Nanobody design review: an Smr domain-containing protein

The surface covered by this nanobody is a largely helical patch on an Smr domain-containing protein from a Lachnospiraceae bacterium, where hydrophobic side chains lie among charged and polar ones. All structures and outcomes here come from prediction, not experiment.

Target sequence: MEERIKLVLSETDVERMDFTVEDVVTVNVHGLSRSAMVRLLKNVACICRQSFTMRIIHGFNHGTILKDTVRTEGIFSRTYKIVPDQTNPGVTMLVFA

Starting nanobody: QVQLQESGGGLVQAGGSLRLTCALSERVSSNWALGWFRQPPGKEREFVASLSWSGGNIHYTDSVKGRFTISRDNAENTLYLQMNSLKTEDTAVYYCAASYYNIPVYTSGDDYWGQGTQVTVSS

In silico complex, binder last:
Amino acid sequence: MEERIKLVLSETDVERMDFTVEDVVTVNVHGLSRSAMVRLLKNVACICRQSFTMRIIHGFNHGTILKDTVRTEGIFSRTYKIVPDQTNPGVTMLVFA
Amino acid sequence: QVQLQESGGGLVQAGGSLRLTCALSERVSSNWALGWFRQPPGKEREFVASLSWSGGNIHYTDSVKGRFTISRDNAENTLYLQMNSLKTEDTAVYYCAASYYNIPVYTSGDDYWGQGTQVTVSS
């Protein structure tokens, strides 16, 4: 996952990411517009073809637009589940099959 | 299928330069990302540099910025890595890689890797 992402995506996009947990790609989308976030997350979901978890750090302090968008079904063409983090309202897990 | 073959590795003194070459078996389009990775002794393979097809982005890992330059020659169907001011930390097997990815339609293809070329930087 990490190698392919670093090969394909821009440095600016990769700087938002963390790969320290196996089979998890953490993406910090804070400060992105809704459309920019959706494009970035779609790219990650397309590049990472195997089963994985996308851990999205979207925040909740400046409105809920990113959170609500991430938690909307049908954004991605792949089979996945939306799992809000139980303890951090600023984090959502997308579990791709 | 795209085949990749690296060359240009060898033994060089610290402060020296090497130019790595990656020959691609066929031409690739703007929907391809090309890049270099390296595997230091006893460590996992790590990213070095890439040419992103979308808008001509060039991406370097921090430790090589200002010292390494990635480039390609479409006429020769070749990817290069110019390595200057080499350090002992740069000692590794260097791999070229290519991946098809079409961002406007979110379409991904297979990844292709070379066999690797050894770079050894002596103090």

Numbering is sequential along each chain and follows no antibody scheme. The starting nanobody is the first working design, and each variant is made from and compared with the working design of the moment.

Under Tyr101Ala, predicted affinity goes down. In CDR3, the tyrosine lies against target Val8, Asn43, Cys46 and Ile47 and hydrogen-bonds to Asn43, whereas alanine reaches only Val8. The binder gains contacts through its Asn57 and His59 but loses its Asp110 salt bridge and Trp113 contact. The ring probably matters because it spans neighbouring helices of the target, and it stays.

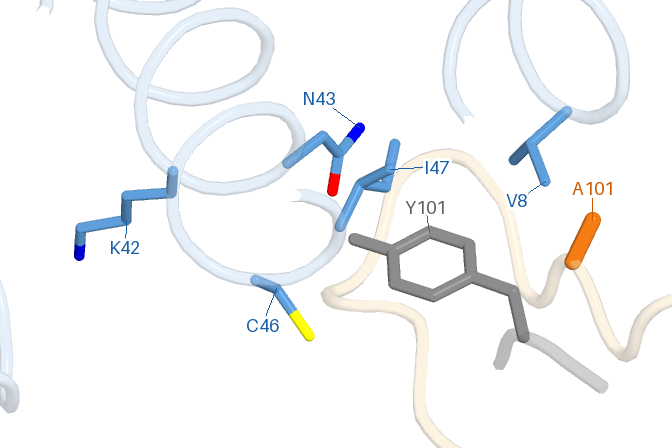
Tyr101Ala, with the old side chain gray, the new one orange, and target residues including Val8, Asn43, Cys46 and Ile47 blue. These views use one predicted model apiece and draw its polar contacts as dashes; some don't hold up in repeat predictions, and the text doesn't count them.

The predicted outcome of Leu34Ile + Ser52Asp + Asp111Glu is a large loss. Leu34 in CDR1 and Ser52 in CDR2 only graze target Leu7 and Val8, respectively, while Asp111 in CDR3 forms a salt bridge with target Arg4. A carboxylate beside hydrophobic Val8 may be costly, but the variant has no reliable pose in which to check this, and it is dropped.

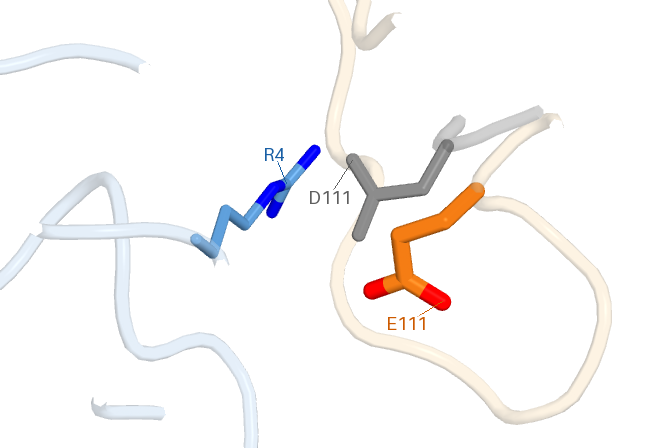
Asp111Glu beside target Arg4, overlaid on the earlier pose.

If Ser50Gln + Ser99Asn + Tyr106Phe is made, binding is expected to be much poorer. Ser50 in CDR2 rests on target Leu7. In CDR3, Ser99 skims target Arg4, Leu7 and Val8, and Tyr106 covers target Lys42, Asn43 and Cys46. Larger polar groups may suit the hydrophobic patch badly, though the complex is too uncertain to assign blame. None is kept.

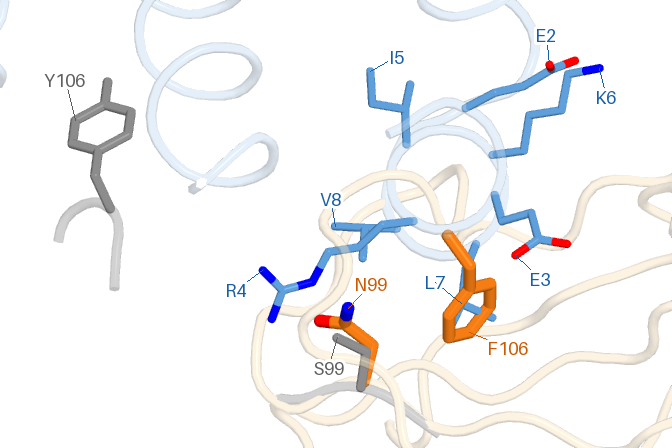
Tyr106Phe and Ser99Asn on the earlier pose, with target Glu2 through Val8.

For the modelled complex, His59Leu is a strongly affinity-reducing change. This CDR2 histidine sits against target Glu11 and Val14, and with leucine the binder cannot be placed confidently. A polar ring plausibly suits the neighbouring glutamate better than a hydrocarbon does. Histidine remains.

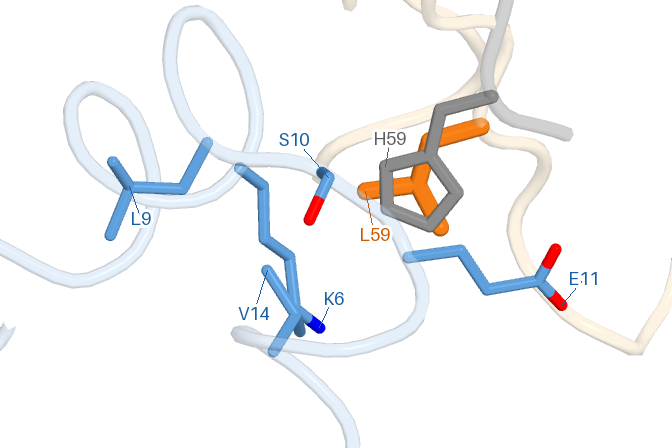
His59Leu among target Lys6, Ser10, Glu11 and Val14.

Ala97Phe + Tyr101Trp + Gly109Ala, all in CDR3, seems to hurt predicted binding badly. Ala97 lies at the edge of target Leu7, Tyr101 bridges the helices, and the Gly109 backbone hydrogen-bonds to target Arg4 and Arg49. Every replacement adds bulk, so crowding is possible, but no dependable pose emerges. The working design stands.

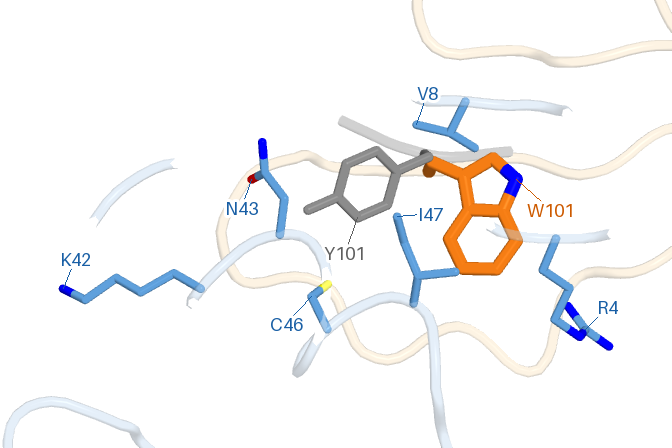
Tyr101Trp with target Val8, Asn43, Cys46 and Ile47.

Under Ser50Leu + Tyr106Thr + Gly109Gln, computed affinity falls sharply. The variant enlarges the residue on target Leu7, removes the ring over target Lys42, Asn43 and Cys46, and replaces a glycine whose flexibility may help its backbone reach the target arginines. With the new arrangement unresolved, any of these could be responsible, and all are discarded.

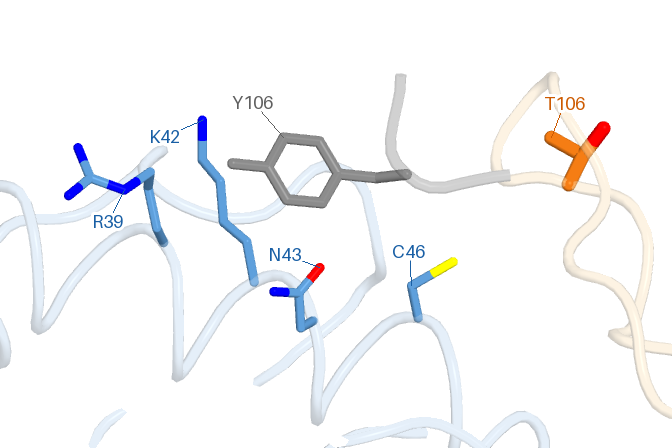
Tyr106Thr on the earlier pose, near target Arg39, Lys42, Asn43 and Cys46.

The outcome of Ser50Phe for modelled engagement is a large loss. Serine fits against target Leu7, while phenylalanine leaves no credible pose. An aromatic ring normally pairs well with leucine, so lack of room is the likelier problem. Serine is retained.

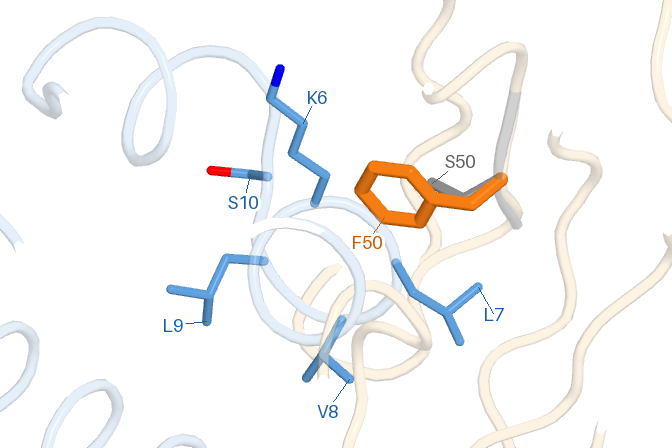
Ser50Phe on the earlier pose, with target Lys6 through Ser10.

If Leu34Phe + Gly35Leu + Asp111Arg is made, binding is predicted to be far poorer. Both CDR1 positions lightly touch target Leu7 and now grow, while arginine puts a positive charge where the binder had paired with target Arg4. Crowding and repulsion are both plausible, but no trustworthy structure separates them. The variant is set aside.

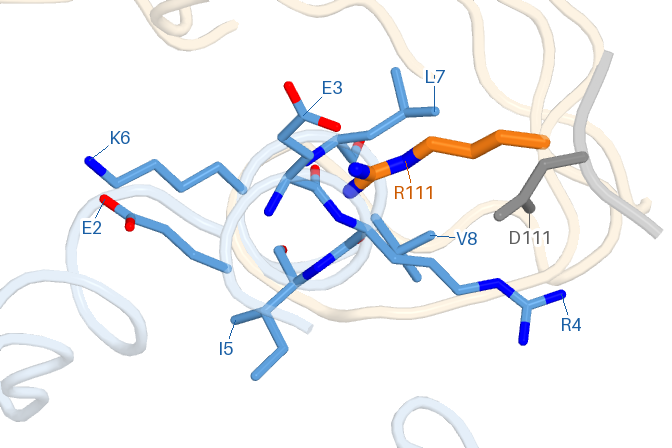
Asp111Arg on the earlier pose, with target Arg4 and its neighbours from Glu2 to Val8.

For the modelled complex, Ser52Phe + Ser99Leu + Ser108Val is strongly affinity-enhancing. Where the serines made only glancing contact, Phe52 now presses on target Val8 and Leu99 on target Arg4, Leu7 and Val8. In CDR3, Val108 gives up serine's hydrogen bond to target Arg4, settles against target Cys46 and Arg49, and makes a backbone hydrogen bond to Arg49. Binder Asn57 also gains a hydrogen bond to the target Val8 backbone, while binder His59 leaves target Val14. Fuller burial of hydrophobic surface probably explains the gain, though no single change can be credited. This becomes the working design.

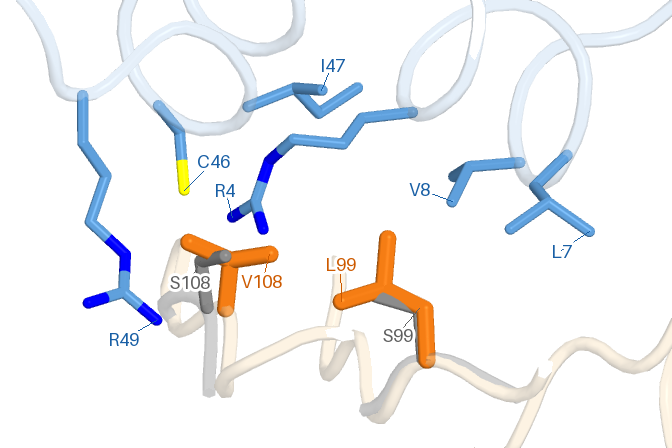
Ser108Val and Ser99Leu with target Arg4, Leu7, Val8, Cys46 and Arg49.

Leu34Pro + Ile103Gln + Gly109Pro appears to damage predicted binding severely. Leu34 and CDR3 Ile103 only brush target Leu7 and Asn43, respectively, while Gly109 bonds to the target arginines through its backbone. Proline restricts the backbone and lacks an amide hydrogen, so it could distort either site where it is introduced. The pose is uncertain, and the changes are dropped.

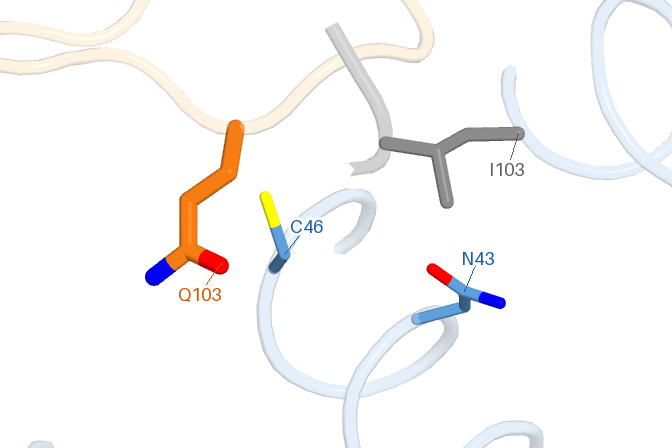
Ile103Gln on the earlier pose, beside target Asn43 and Cys46.

Under Pro104Glu, predicted affinity holds steady. Neither residue at this CDR3 position makes lasting contact with the target, which may explain the tolerance. Binder Ile103 moves against target Asn43 without evident benefit, and the working design keeps proline.

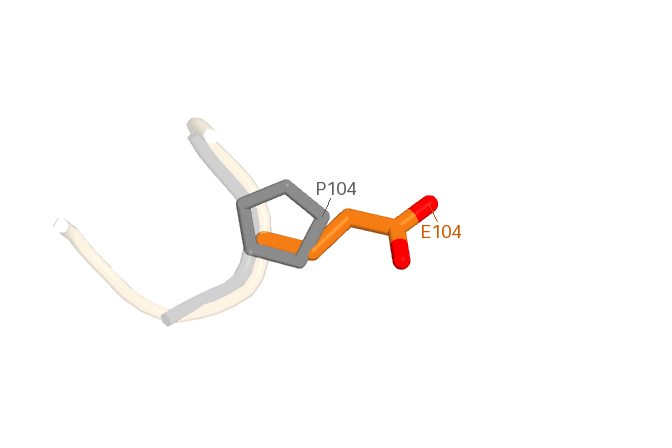
Pro104Glu, with no target residue near enough to draw.

The computed outcome of Leu34Phe + Tyr106Trp + Asp111Tyr is a large loss. Bulkier aromatics replace a marginal contact with target Leu7, the tyrosine over target Lys42, Asn43 and Cys46, and the salt bridge to target Arg4. They may not fit, but without a settled pose the cause stays open. None goes forward.

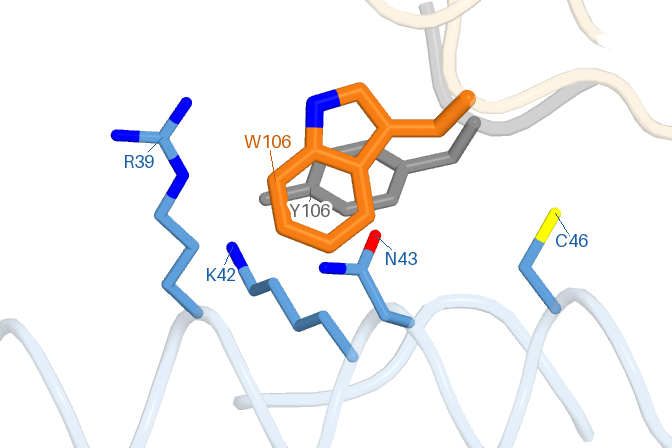
Tyr106Trp with target Arg39, Lys42, Asn43 and Cys46.

If Tyr106Ile is made, binding is expected to be much poorer. Isoleucine loses target Lys42 and Asn43 and scarcely reaches Cys46. Binder Tyr101 also loses its packing and hydrogen bond with Asn43, and the hydrogen bond from binder Ser50 shifts from the target backbone at Leu7 to Lys6. This suggests that Tyr106 both covers the helix and helps seat Tyr101. Tyrosine is kept.

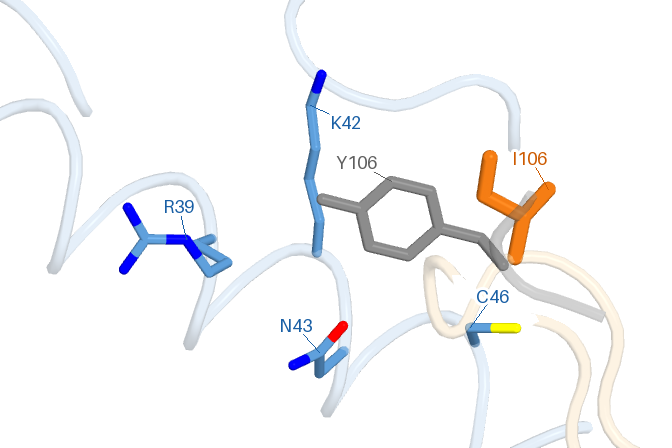
Tyr106Ile with target Arg39, Lys42, Asn43 and Cys46.

For the modelled complex, Asp111Leu is an affinity-neutral change. The salt bridge to target Arg4 gives way to faint contacts with target Glu3, Arg4 and Leu7. The bridge thus seems dispensable here, perhaps because pairing the charges barely repays the cost of stripping their water. Aspartate stays in the working design.

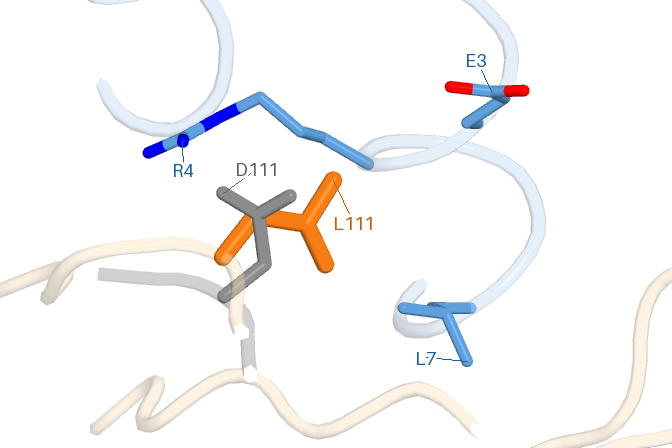
Asp111Leu beside target Glu3, Arg4 and Leu7.

Trp53Glu seems to help predicted binding. Neither side chain at this CDR2 position touches the target steadily, so direct contacts do not explain the gain. Elsewhere, binder Ala97 now meets target Leu7, and binder His59 regains target Val14 while losing its hydrogen bond to the target Lys6 backbone. Binder Ser50 bonds there instead of to the Leu7 backbone. The interface may have reseated a little, and the change joins the working design.

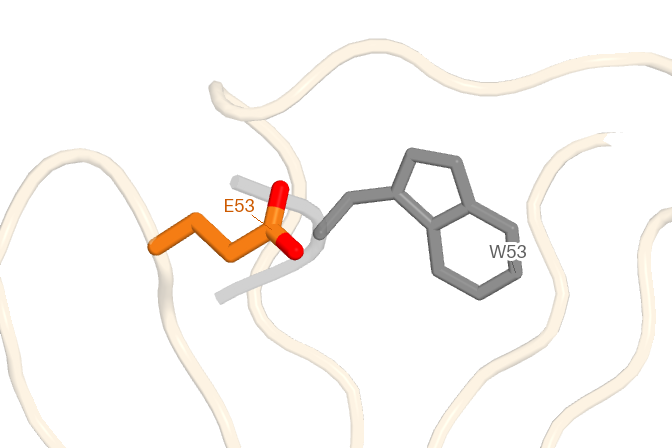
Trp53Glu, with the old binder overlaid on the new pose and no target residue near enough to draw.

Under Leu34Phe + Gly35Thr + Asn57Arg, predicted affinity drops steeply. In CDR2, Asn57 hydrogen-bonds to the target Val8 backbone and rests on target Ser10. Arginine may be too long to do the same, and the larger CDR1 residues may crowd the area near target Leu7. No convincing pose distinguishes these possibilities, and the variant is discarded.

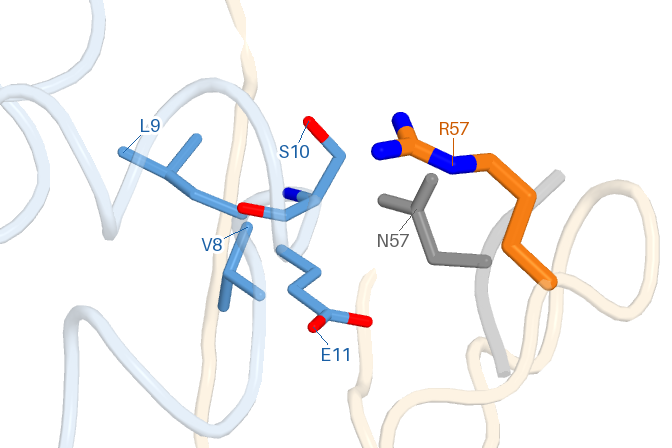
Asn57Arg on the earlier pose, with target Val8 through Glu11.

The predicted outcome of His59Phe + Tyr101Glu + Thr107Tyr is a large loss. The variant removes the polar ring beside target Glu11, puts a charge where tyrosine covered target Val8 and Ile47, and enlarges a CDR3 residue that just reaches target Cys46. Its placement is unreliable, but the result agrees with the earlier single changes at binder positions 59 and 101. The working design is unchanged.

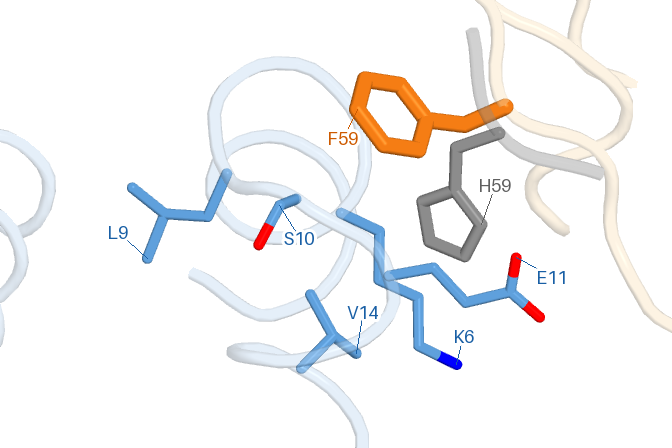
His59Phe among target Lys6, Ser10, Glu11 and Val14.

If Ser50Trp is made, binding is expected to be far poorer. Serine lies against target Leu7 and hydrogen-bonds to the target Lys6 backbone, whereas tryptophan yields no well-defined complex. As with phenylalanine, the space seems too tight for a ring, and serine stays.

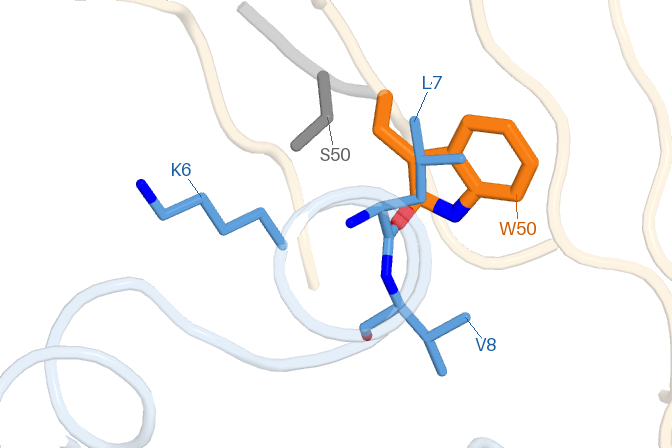
Ser50Trp with target Lys6, Leu7 and Val8.

The best design overall carries Ser52Phe + Trp53Glu + Ser99Leu + Ser108Val. It is predicted to bind far better than the start, and its interface is modelled with confidence.

Final nanobody: QVQLQESGGGLVQAGGSLRLTCALSERVSSNWALGWFRQPPGKEREFVASLFESGGNIHYTDSVKGRFTISRDNAENTLYLQMNSLKTEDTAVYYCAALYYNIPVYTVGDDYWGQGTQVTVSS

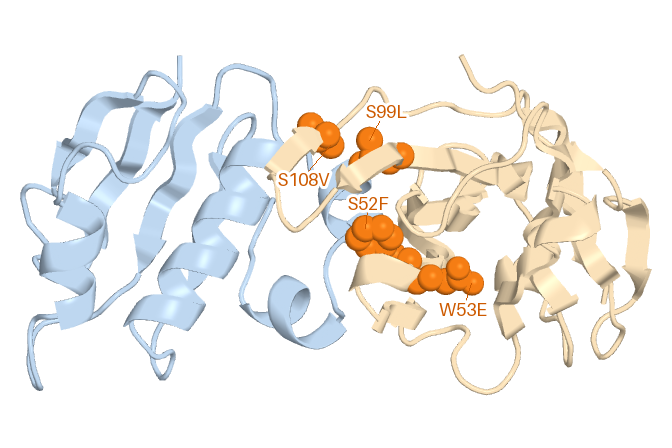
The final complex, with the target pale blue, the binder pale orange and the side chains that differ from the start as orange spheres.

The predictions favor a binder that covers target Leu7, Val8 and Cys46 with well-fitted hydrophobic side chains: Phe52, Leu99 and Val108, supported as a set. They favor tyrosines at binder positions 101 and 106 over the helix bearing target Asn43, histidine at 59 beside target Glu11, and a small residue such as serine at 50. Glutamate is preferred to tryptophan at 53, for unclear reasons. Binder Asn57 and Gly109 supply hydrogen bonds that look worth preserving, although they change only alongside other residues. The framework contacts, including binder Phe37 on target Leu7 and the salt bridges from binder Arg45 and Lys65 to target Glu3 and Glu11, remain untested.

The binder tolerates glutamate at 104 and leucine at 111 without predicted gain. The predictions argue against large rings at 50, leucine at 59, and trading either tyrosine for a smaller aliphatic residue. Prolines or added bulk at 34 and 109, and bulk at 35 and 97, also warrant caution, though that evidence comes only from combined changes.